A minibinder against a histidine phosphatase family protein

Target, a histidine phosphatase family protein from an Anaerolineales bacterium: MTRQLILIRHSVVEQQPNLPSKQWRLSANGHLLAAALAPKIAPYHPTRFITSTEPKAQETGQIIADLLNVPYTSAANLHEHDRTGASYLPNKAAFAALVERFFREPEVLVFGRETAVQAQTRFINAVNTIMTTYPNDTIAIVTHGTVLTLFAEYHQPHLGAIAFWESLAMPCAFVTTWPDVGELRGV

Starting binder, 68 residues: MKRDPRRPSERQFELFRKMLRYIVKYSKKINKEDRDYAAELFRFQMKANGIRRSFFDEEERKLLDLIF

Folding the sequences together gives this model.
């Protein structure tokens, strides 16, 4: 039995170097960009928003859900790749190179506390739990770029994960099916 | 009497009314370039969804003028 699933990457954050990035909240621009996503999602008639527990995802989901007059809550294990203990990288090229290796060597602990396989398995299991917990809802999940890419790659092994990850906007949304997950189609 | 088959539902129009108020609230906190981009996106989405300026009341039209 196939259902629609909406997947959303959180909106633009305000970087706060004195705080862990997992605590960062949306910037003022991020609020506007999240709101702008609502009319693109509305035609798919989500009935429930589920967000990661990170504030940036919660705020993104709340903004869109409130605009659409849809209930919202948070769920465990929808968070980004666990980068705990990773040092701040001063340039985008160095970070992109780490992420590139992370996707290419999915069983290697490249950085942080999760391999790509571990993060992927965690996220897929969380999605499956949500979809079975709310079998009569059209679910919109608000999450993060790396785990979204891992979800897409798991179901489309020839996706080109690095290219997909690099193409992601902040925010952006995709529609697919579940449990027979098809191509993630951008809205 | 004719009907426009693409005329928005009341629910769809209410979404755009809520978005307008939201954009006004937050546009004060961002630079001009980002404000212009947000306004452009909103105008594009109004057009794509058949939302016309004339559908808004006088107070709401003043808010449109603030962001455009």
């Amino acid at each position: 039995m196939t259902r629609q699933l909406i997947l959303i990457r959180h909106s633009v954050v305000e970087q706060q170097p004195n705080l862990p990035s997992k605590q960062w909240r949306l910037s003022a621009n991020g609020h506007l960009l999240a709101a702008a996503l609502a009319p693109k999602i509305a035609p798919y008639h989500p009935t429930r928003f589920i967000t990661s527990t990170e504030p940036k995802a919660q705020e993104t989901g709340q903004i869109i859900a409130d605009l659409l007059n849809v209930p919202y809550t948070s769920a465990a294990n929808l968070h980004e790749h666990d980068r705990t203990g990773a040092s701040y990288l001063p340039n985008k090229a160095a970070f992109a190179a780490l992420v590139e290796r992370f996707f290419r060597e999915p069983e290697v602990l490249v950085f942080g506390r999760e391999t790509a396989v571990q993060a992927q398995t965690r996220f897929i299991n969380a999605v499956n739990t949500i979809m079975t917990t709310y079998p009569n809802d059209t679910i919109a999940i608000v999450t993060h770029g790396t785990v979204l890419t891992l979800f897409a790659e798991y179901h489309q092994p020839h996706l080109g994960a690095i290219a997909f990850w690099e193409s992601l906007a902040m925010p952006c949304a995709f529609v697919t099916t579940w449990p027979d997950v098809g191509e993630l189609r951008g809205v | 009497m004719k009907r426009d088959p693409r005329r928005p539902s009341e629910r769809q129009f209410e979404l755009f009314r809520k978005m307008l108020r939201y954009i006004v609230k937050y546009s004060k906190k961002i630079n001009k370039e980002d404000r212009d981009y947000a306004a452009e996106l909103f105008r594009f989405q109004m057009k794509a969804n058949g939302i016309r300026r004339s559908f808004f009341d006088e107070e709401e039209r003043k808010l449109l003028d603030l962001i455009f």

The site was a largely helical surface of the target. It ran from Ala28, Asn29 and His31 through the nonpolar Leu32, Leu33, Ala35, Ala36, Ala38 and Pro39, with Asp66, Leu67 and Leu68 alongside. The binder faced it with its first two helices and the loop between them. Every structure and every statement about binding here came from computation, not measurement. Each mutant was made from, and compared with, the best design at that point, called the template.

Mutant 1. Changing binder Tyr22 to Arg greatly decreased predicted affinity. In the first helix, the tyrosine had hydrogen-bonded to target His31 and rested against His31, Ala35 and Ile63. The mutant could not be placed reliably, so its contacts were unknown. A charged group probably suited this mostly nonpolar patch badly.

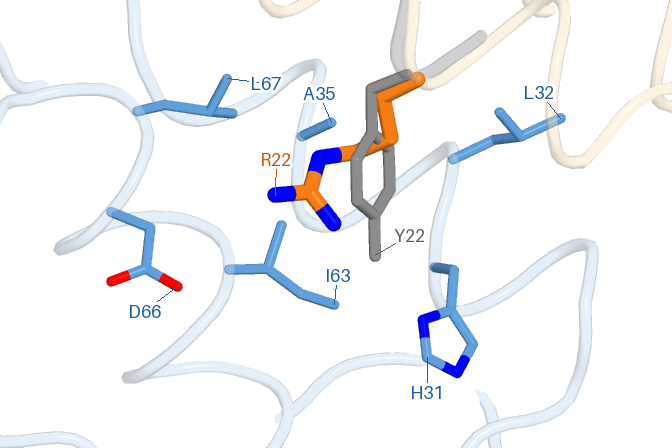
Tyr22 to Arg, overlaid on the template's pose near target His31, Ala35 and Ile63, with the old side chain gray, the new one orange and target residues blue. Throughout, dashed lines are the polar contacts of just the one model drawn; the discussion ignores those that don't recur across predictions.

Mutant 2. Gln45 to Phe, in the binder's second helix, gave a much poorer predicted binder. The glutamine had lain against target Pro39, and no dependable binding mode emerged with phenylalanine. Aromatic rings often sit well on proline, but this one may have been too bulky or rigid for the space.

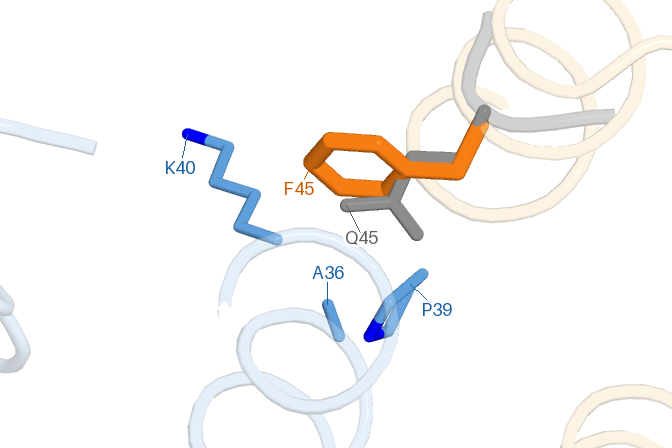
Gln45 to Phe, with target Ala36, Pro39 and Lys40.

Mutant 3. With Phe16 changed to Tyr in the binder's first helix, predicted affinity decreased. Both rings contacted target Pro39, and the added hydroxyl found no hydrogen-bond partner on the target. The contacts did not explain the loss.

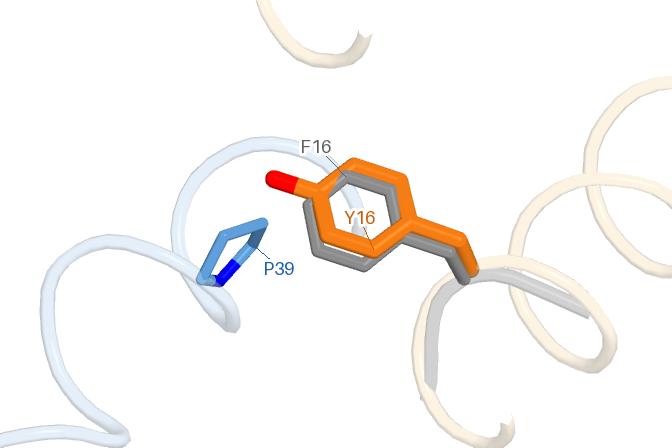
Phe16 to Tyr, beside target Pro39.

Mutant 4. Binder Gln45 to Ala produced a far poorer predicted binder. The glutamine's contact with target Pro39 gave way to an uncertain placement of the whole binder. Since a larger and a smaller nonpolar residue had both fared badly, the position seemed to need glutamine's reach, its polar amide, or both.

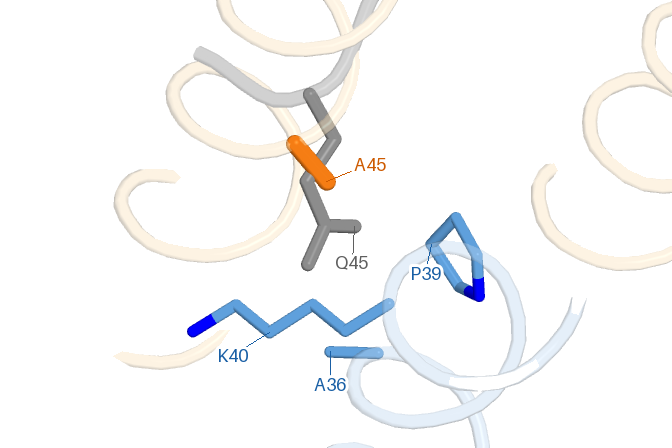
Gln45 to Ala, with target Ala36, Pro39 and Lys40.

Mutant 5. Ile30 to Lys, in the loop between the binder's helices, decreased predicted affinity. Isoleucine had covered target Ala28 and Asn29, whereas lysine only grazed Ala28. Binder Tyr37 gained contact with target Asn29, and binder Leu41 with target Leu32, but binder Tyr22, Ile23 and Gln45 lost their packing against target His31, Leu32 and Pro39, respectively. The compact, branched side chain may have steadied this end of the interface in a way that flexible lysine could not.

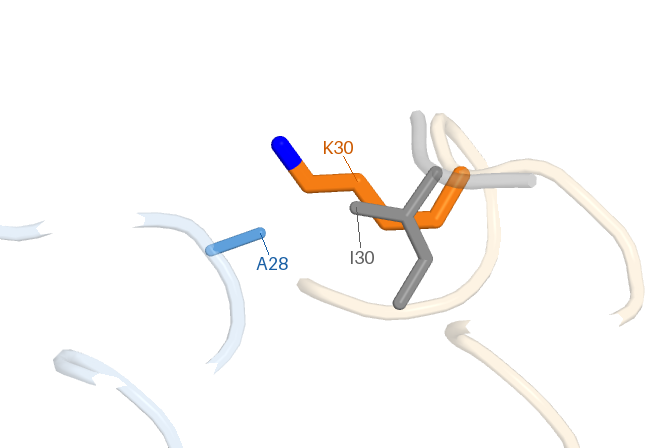
Ile30 to Lys near target Ala28, with the old binder overlaid on the new pose.

Mutant 6. Changing Leu15 to Val in the binder's first helix made a poorer predicted binder. Leucine had nestled among target Ala38, Pro39, Leu67 and Leu68, and the mutant had no trustworthy pose. Valine is shorter and less favorable in a helix, so it may have underfilled this hydrophobic cluster or unsettled the backbone.

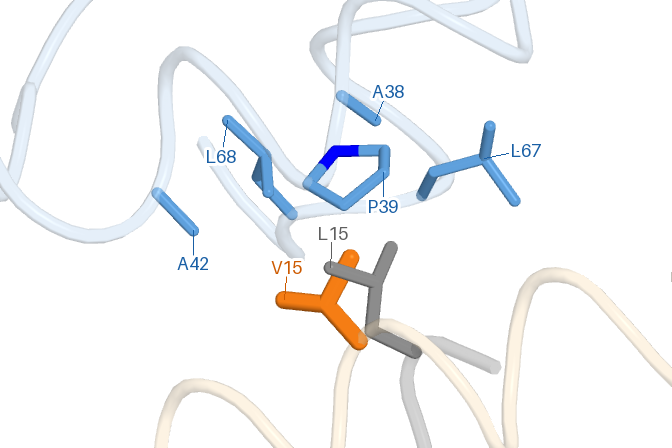
Leu15 to Val, with target Ala38, Pro39, Ala42, Leu67 and Leu68.

Mutant 7. Predicted affinity fell sharply when binder Leu15 was changed to Tyr. Again the prediction did not settle on a pose. A large ring with a polar tip probably fitted poorly where leucine had met target Ala38, Pro39, Leu67 and Leu68. Together with the valine result, this suggested a pocket selective for size and shape.

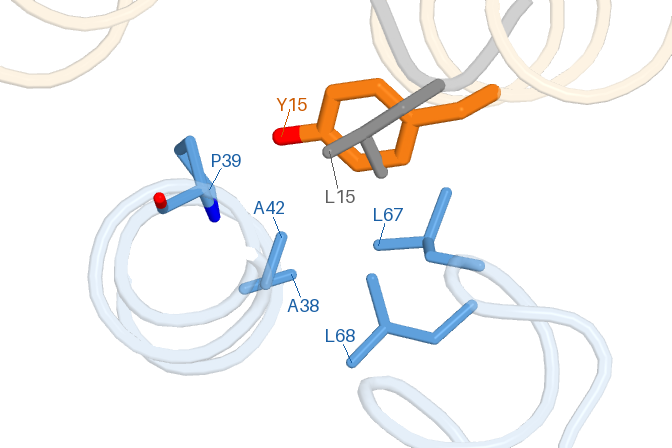
Leu15 to Tyr, with target Ala38, Pro39, Ala42, Leu67 and Leu68.

Mutant 8. Binder Tyr22 to Leu gave a much better predicted binder. Leucine gave up the hydrogen bond to target His31 and the contacts with His31, Ala35 and Ile63, and leaned on target Leu67 instead. Binder Ala38 also drew back from target Leu32. Fewer contacts therefore did not mean weaker predicted binding. A wholly nonpolar side chain may have suited this patch better than one bearing a hydroxyl or, as with arginine, a charge. This mutant became the template.

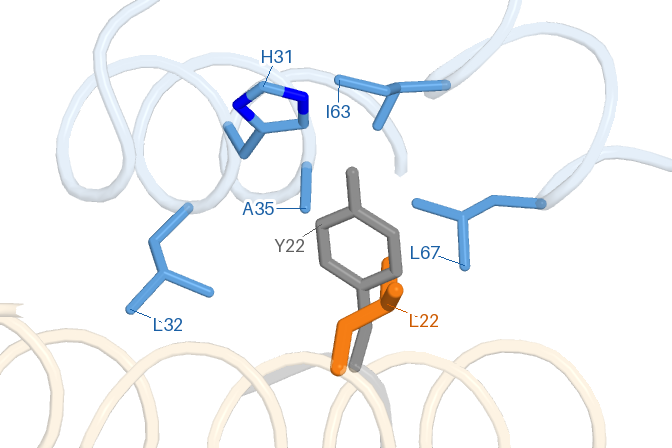
Tyr22 to Leu, with target His31, Leu32, Ala35, Ile63 and Leu67.

Mutant 9. Tyr37 to Phe, in the binder's second helix, greatly decreased predicted affinity. The tyrosine had rested on target Leu33, and the mutant could not be positioned with confidence. Only a hydroxyl was removed, and it had shown no hydrogen bond to the target, so the contacts left the result unexplained.

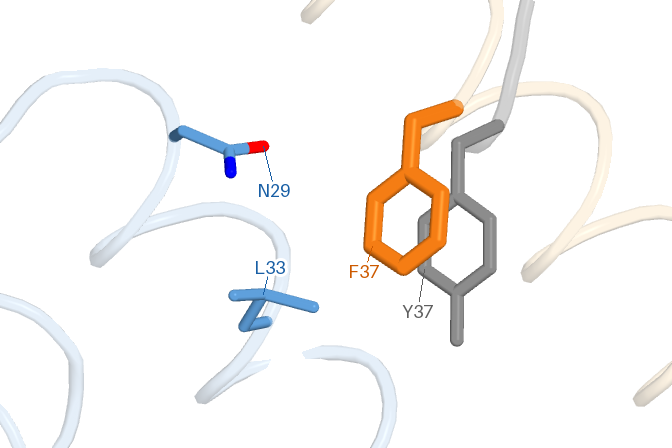
Tyr37 to Phe, with target Asn29 and Leu33.

Mutant 10. A much poorer predicted binder resulted from changing Lys18 to Asn in the binder's first helix. Lysine had lain along target Leu67 and hydrogen-bonded to the backbone of Asp66. The mutant's pose was unreliable. Asparagine was probably too short to reproduce that pairing of a long hydrocarbon stem with a hydrogen-bond donor at the tip.

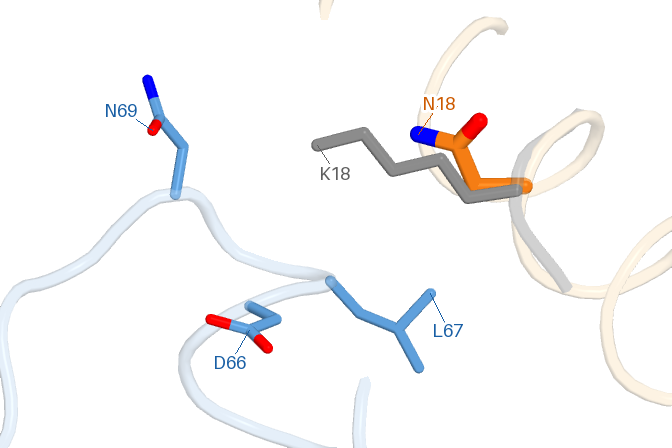
Lys18 to Asn, with target Asp66, Leu67 and Asn69.

Mutant 11. Arg11 to Tyr, near the start of the binder's first helix, caused a large decrease in predicted affinity. The arginine had made no lasting contact with the target, yet the mutant lacked a credible binding mode. No lost contact accounted for this, although an effect on the binder's own helix or charge was possible.

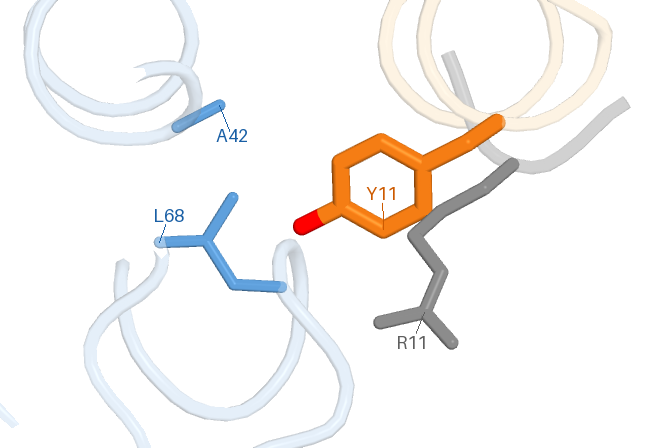
Arg11 to Tyr, with target Ala42 and Leu68.

Mutant 12. Changing Ala38 to His in the binder's second helix increased predicted affinity. Alanine had only brushed target Leu32. Histidine reached both Leu32 and Leu33 and hydrogen-bonded to target Asn29, while binder Ile23 lost its contact with Leu32. A ring with polar nitrogens appeared to suit a spot where two leucines bordered an amide. This mutant, which kept Leu22, became the template.

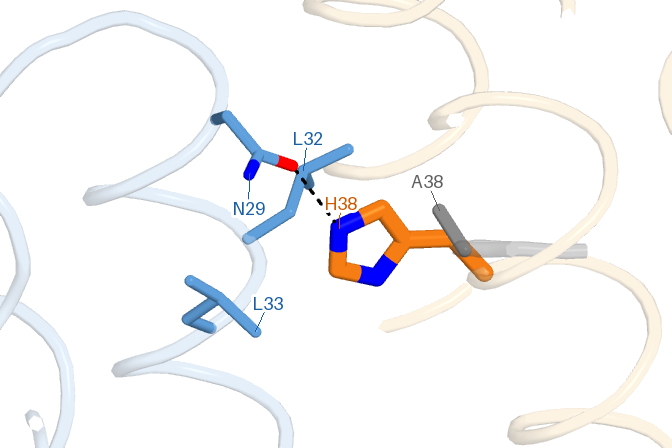
Binder Ala38 to His, with target Asn29, Leu32 and Leu33.

Mutant 13. Arg3 to Tyr left predicted affinity essentially unchanged. The position lay in the binder's N-terminal loop, and neither side chain engaged the target consistently, which fitted the neutral result. The template kept Arg3.

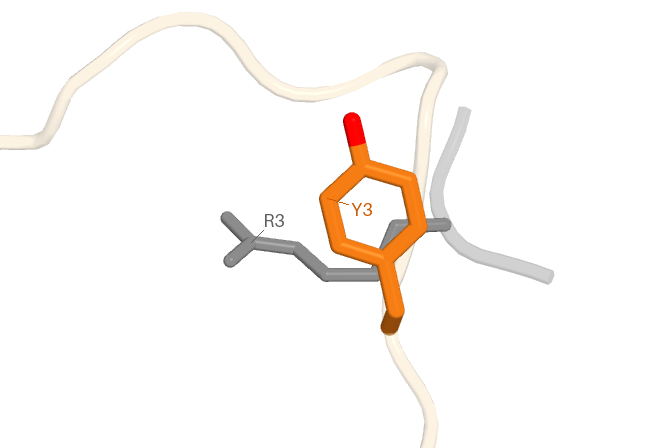
Arg3 to Tyr, with the old binder overlaid on the new pose and no target residue near enough to draw.

Mutant 14. With binder Leu22 changed to Phe, the mutant was about as good a predicted binder as the template. The ring exchanged leucine's contact with target Leu67 for contacts with His31, Leu32, Ala35 and Ile63, and binder Ile23 returned to target Leu32. The broader footprint brought no clear gain. Phenylalanine resembles tyrosine without the hydroxyl, so the result supported the idea that nonpolar character mattered more here than shape, though the two rings were never compared on the same template. Leu22 was retained.

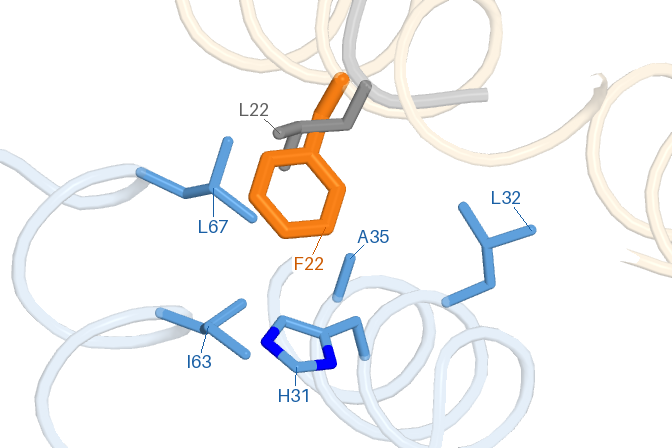
Leu22 to Phe, with target His31, Leu32, Ala35, Ile63 and Leu67.

Mutant 15. Asp4 to Ser, in the binder's N-terminal loop, made no appreciable difference to predicted affinity. Neither residue had a stable contact with the target, so the lost negative charge apparently mattered little. The change was not carried forward.

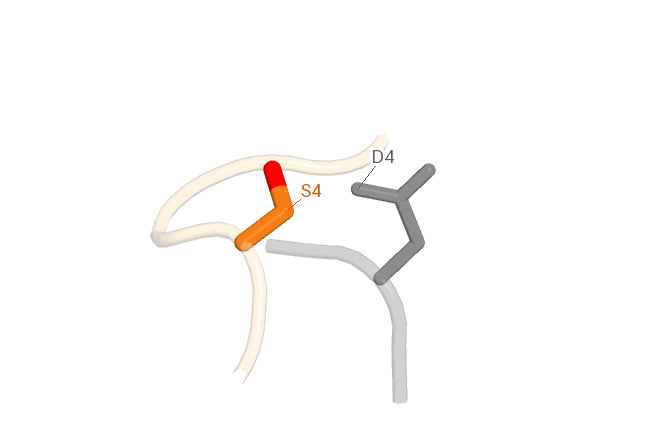
Asp4 to Ser, with the old binder overlaid on the new pose and no target residue within drawing range.

Mutant 16. Asn49 to His, in the binder's second helix, gave a far poorer predicted binder. Asparagine had only skimmed target Pro39. Histidine lay against target Leu67 and hydrogen-bonded to its backbone, and the binder shifted. Binder Arg11 gained packing and a salt bridge with target Asp66, and binder Gln12 hydrogen-bonded to that residue's backbone. However, binder Leu15 came away from target Ala38, Pro39 and Leu68. The new polar contacts probably could not make up for dislodging this hydrophobic anchor.

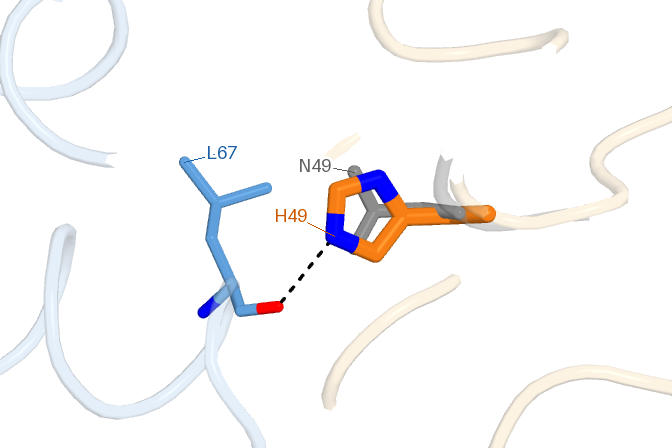
Asn49 to His near target Leu67, with the old binder overlaid on the new pose.

Mutant 17. Binder Phe16 to Tyr, now on the template containing Leu22 and His38, left predicted affinity about level. Both rings again met target Pro39, and binder Ile23 regained contact with target Leu32. The same change had been unfavorable in mutant 3, so its effect seemed to depend on the rest of the binder. The template kept Phe16.

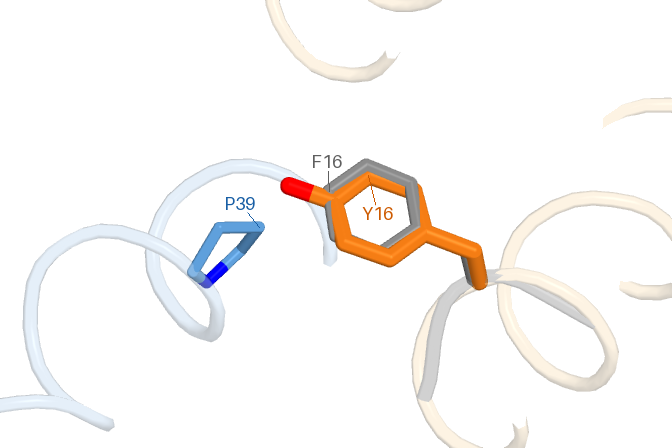
Phe16 to Tyr, shown against target Pro39.

The best design overall was mutant 12, carrying Tyr22 to Leu and Ala38 to His. It was a much better predicted binder than the starting design, and its interface was modelled with confidence.

Final binder: MKRDPRRPSERQFELFRKMLRLIVKYSKKINKEDRDYHAELFRFQMKANGIRRSFFDEEERKLLDLIF

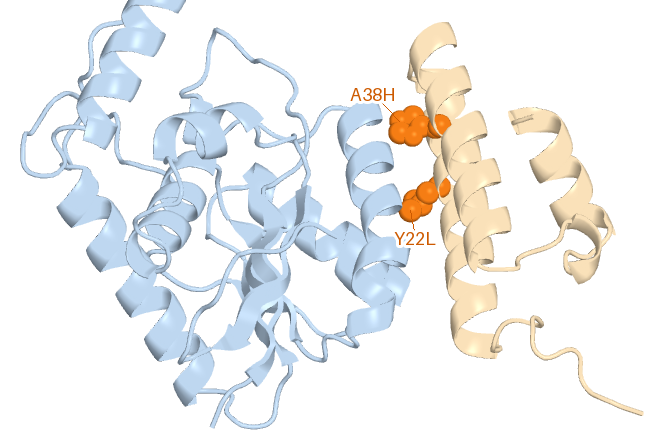
The final complex, with the target pale blue, the binder pale orange and the side chains that differ from the start as orange spheres.

The predictions favored a hydrophobic center on the binder's first helix. Leu15 sat among target Ala38, Pro39, Leu67 and Leu68, and neither valine nor tyrosine could replace it. Binder Phe16 and Met19 covered target Pro39, with Met19 also reaching Leu67. Position 22 did best with a nonpolar side chain, either leucine or phenylalanine. Toward the other end of the site, binder Tyr26 lay against target Ala28, His31 and Leu32 and hydrogen-bonded to His31, while Ile30 covered target Ala28 and Asn29. Binder Asp34 and Leu41 touched target Asn29 and Ala36, respectively. Positions 19, 26, 34 and 41 were never varied, so their preferences remained untested.

Around this center, the predictions favored side chains that offered both reach and a hydrogen bond. Binder Lys18 bonded to the backbone of target Asp66, His38 to target Asn29 while covering Leu32 and Leu33, and Gln45, in the final model, to the backbone of target Ala36. Arg11 and Tyr37 also appeared worth keeping, for reasons the contacts did not reveal, whereas binder positions 3 and 4 tolerated the changes tried. The predictions argued against a positive charge at position 22 or 30, a short side chain at 18, alanine or phenylalanine at 45, and new polar contacts, like those of His49, that came at the cost of unseating Leu15.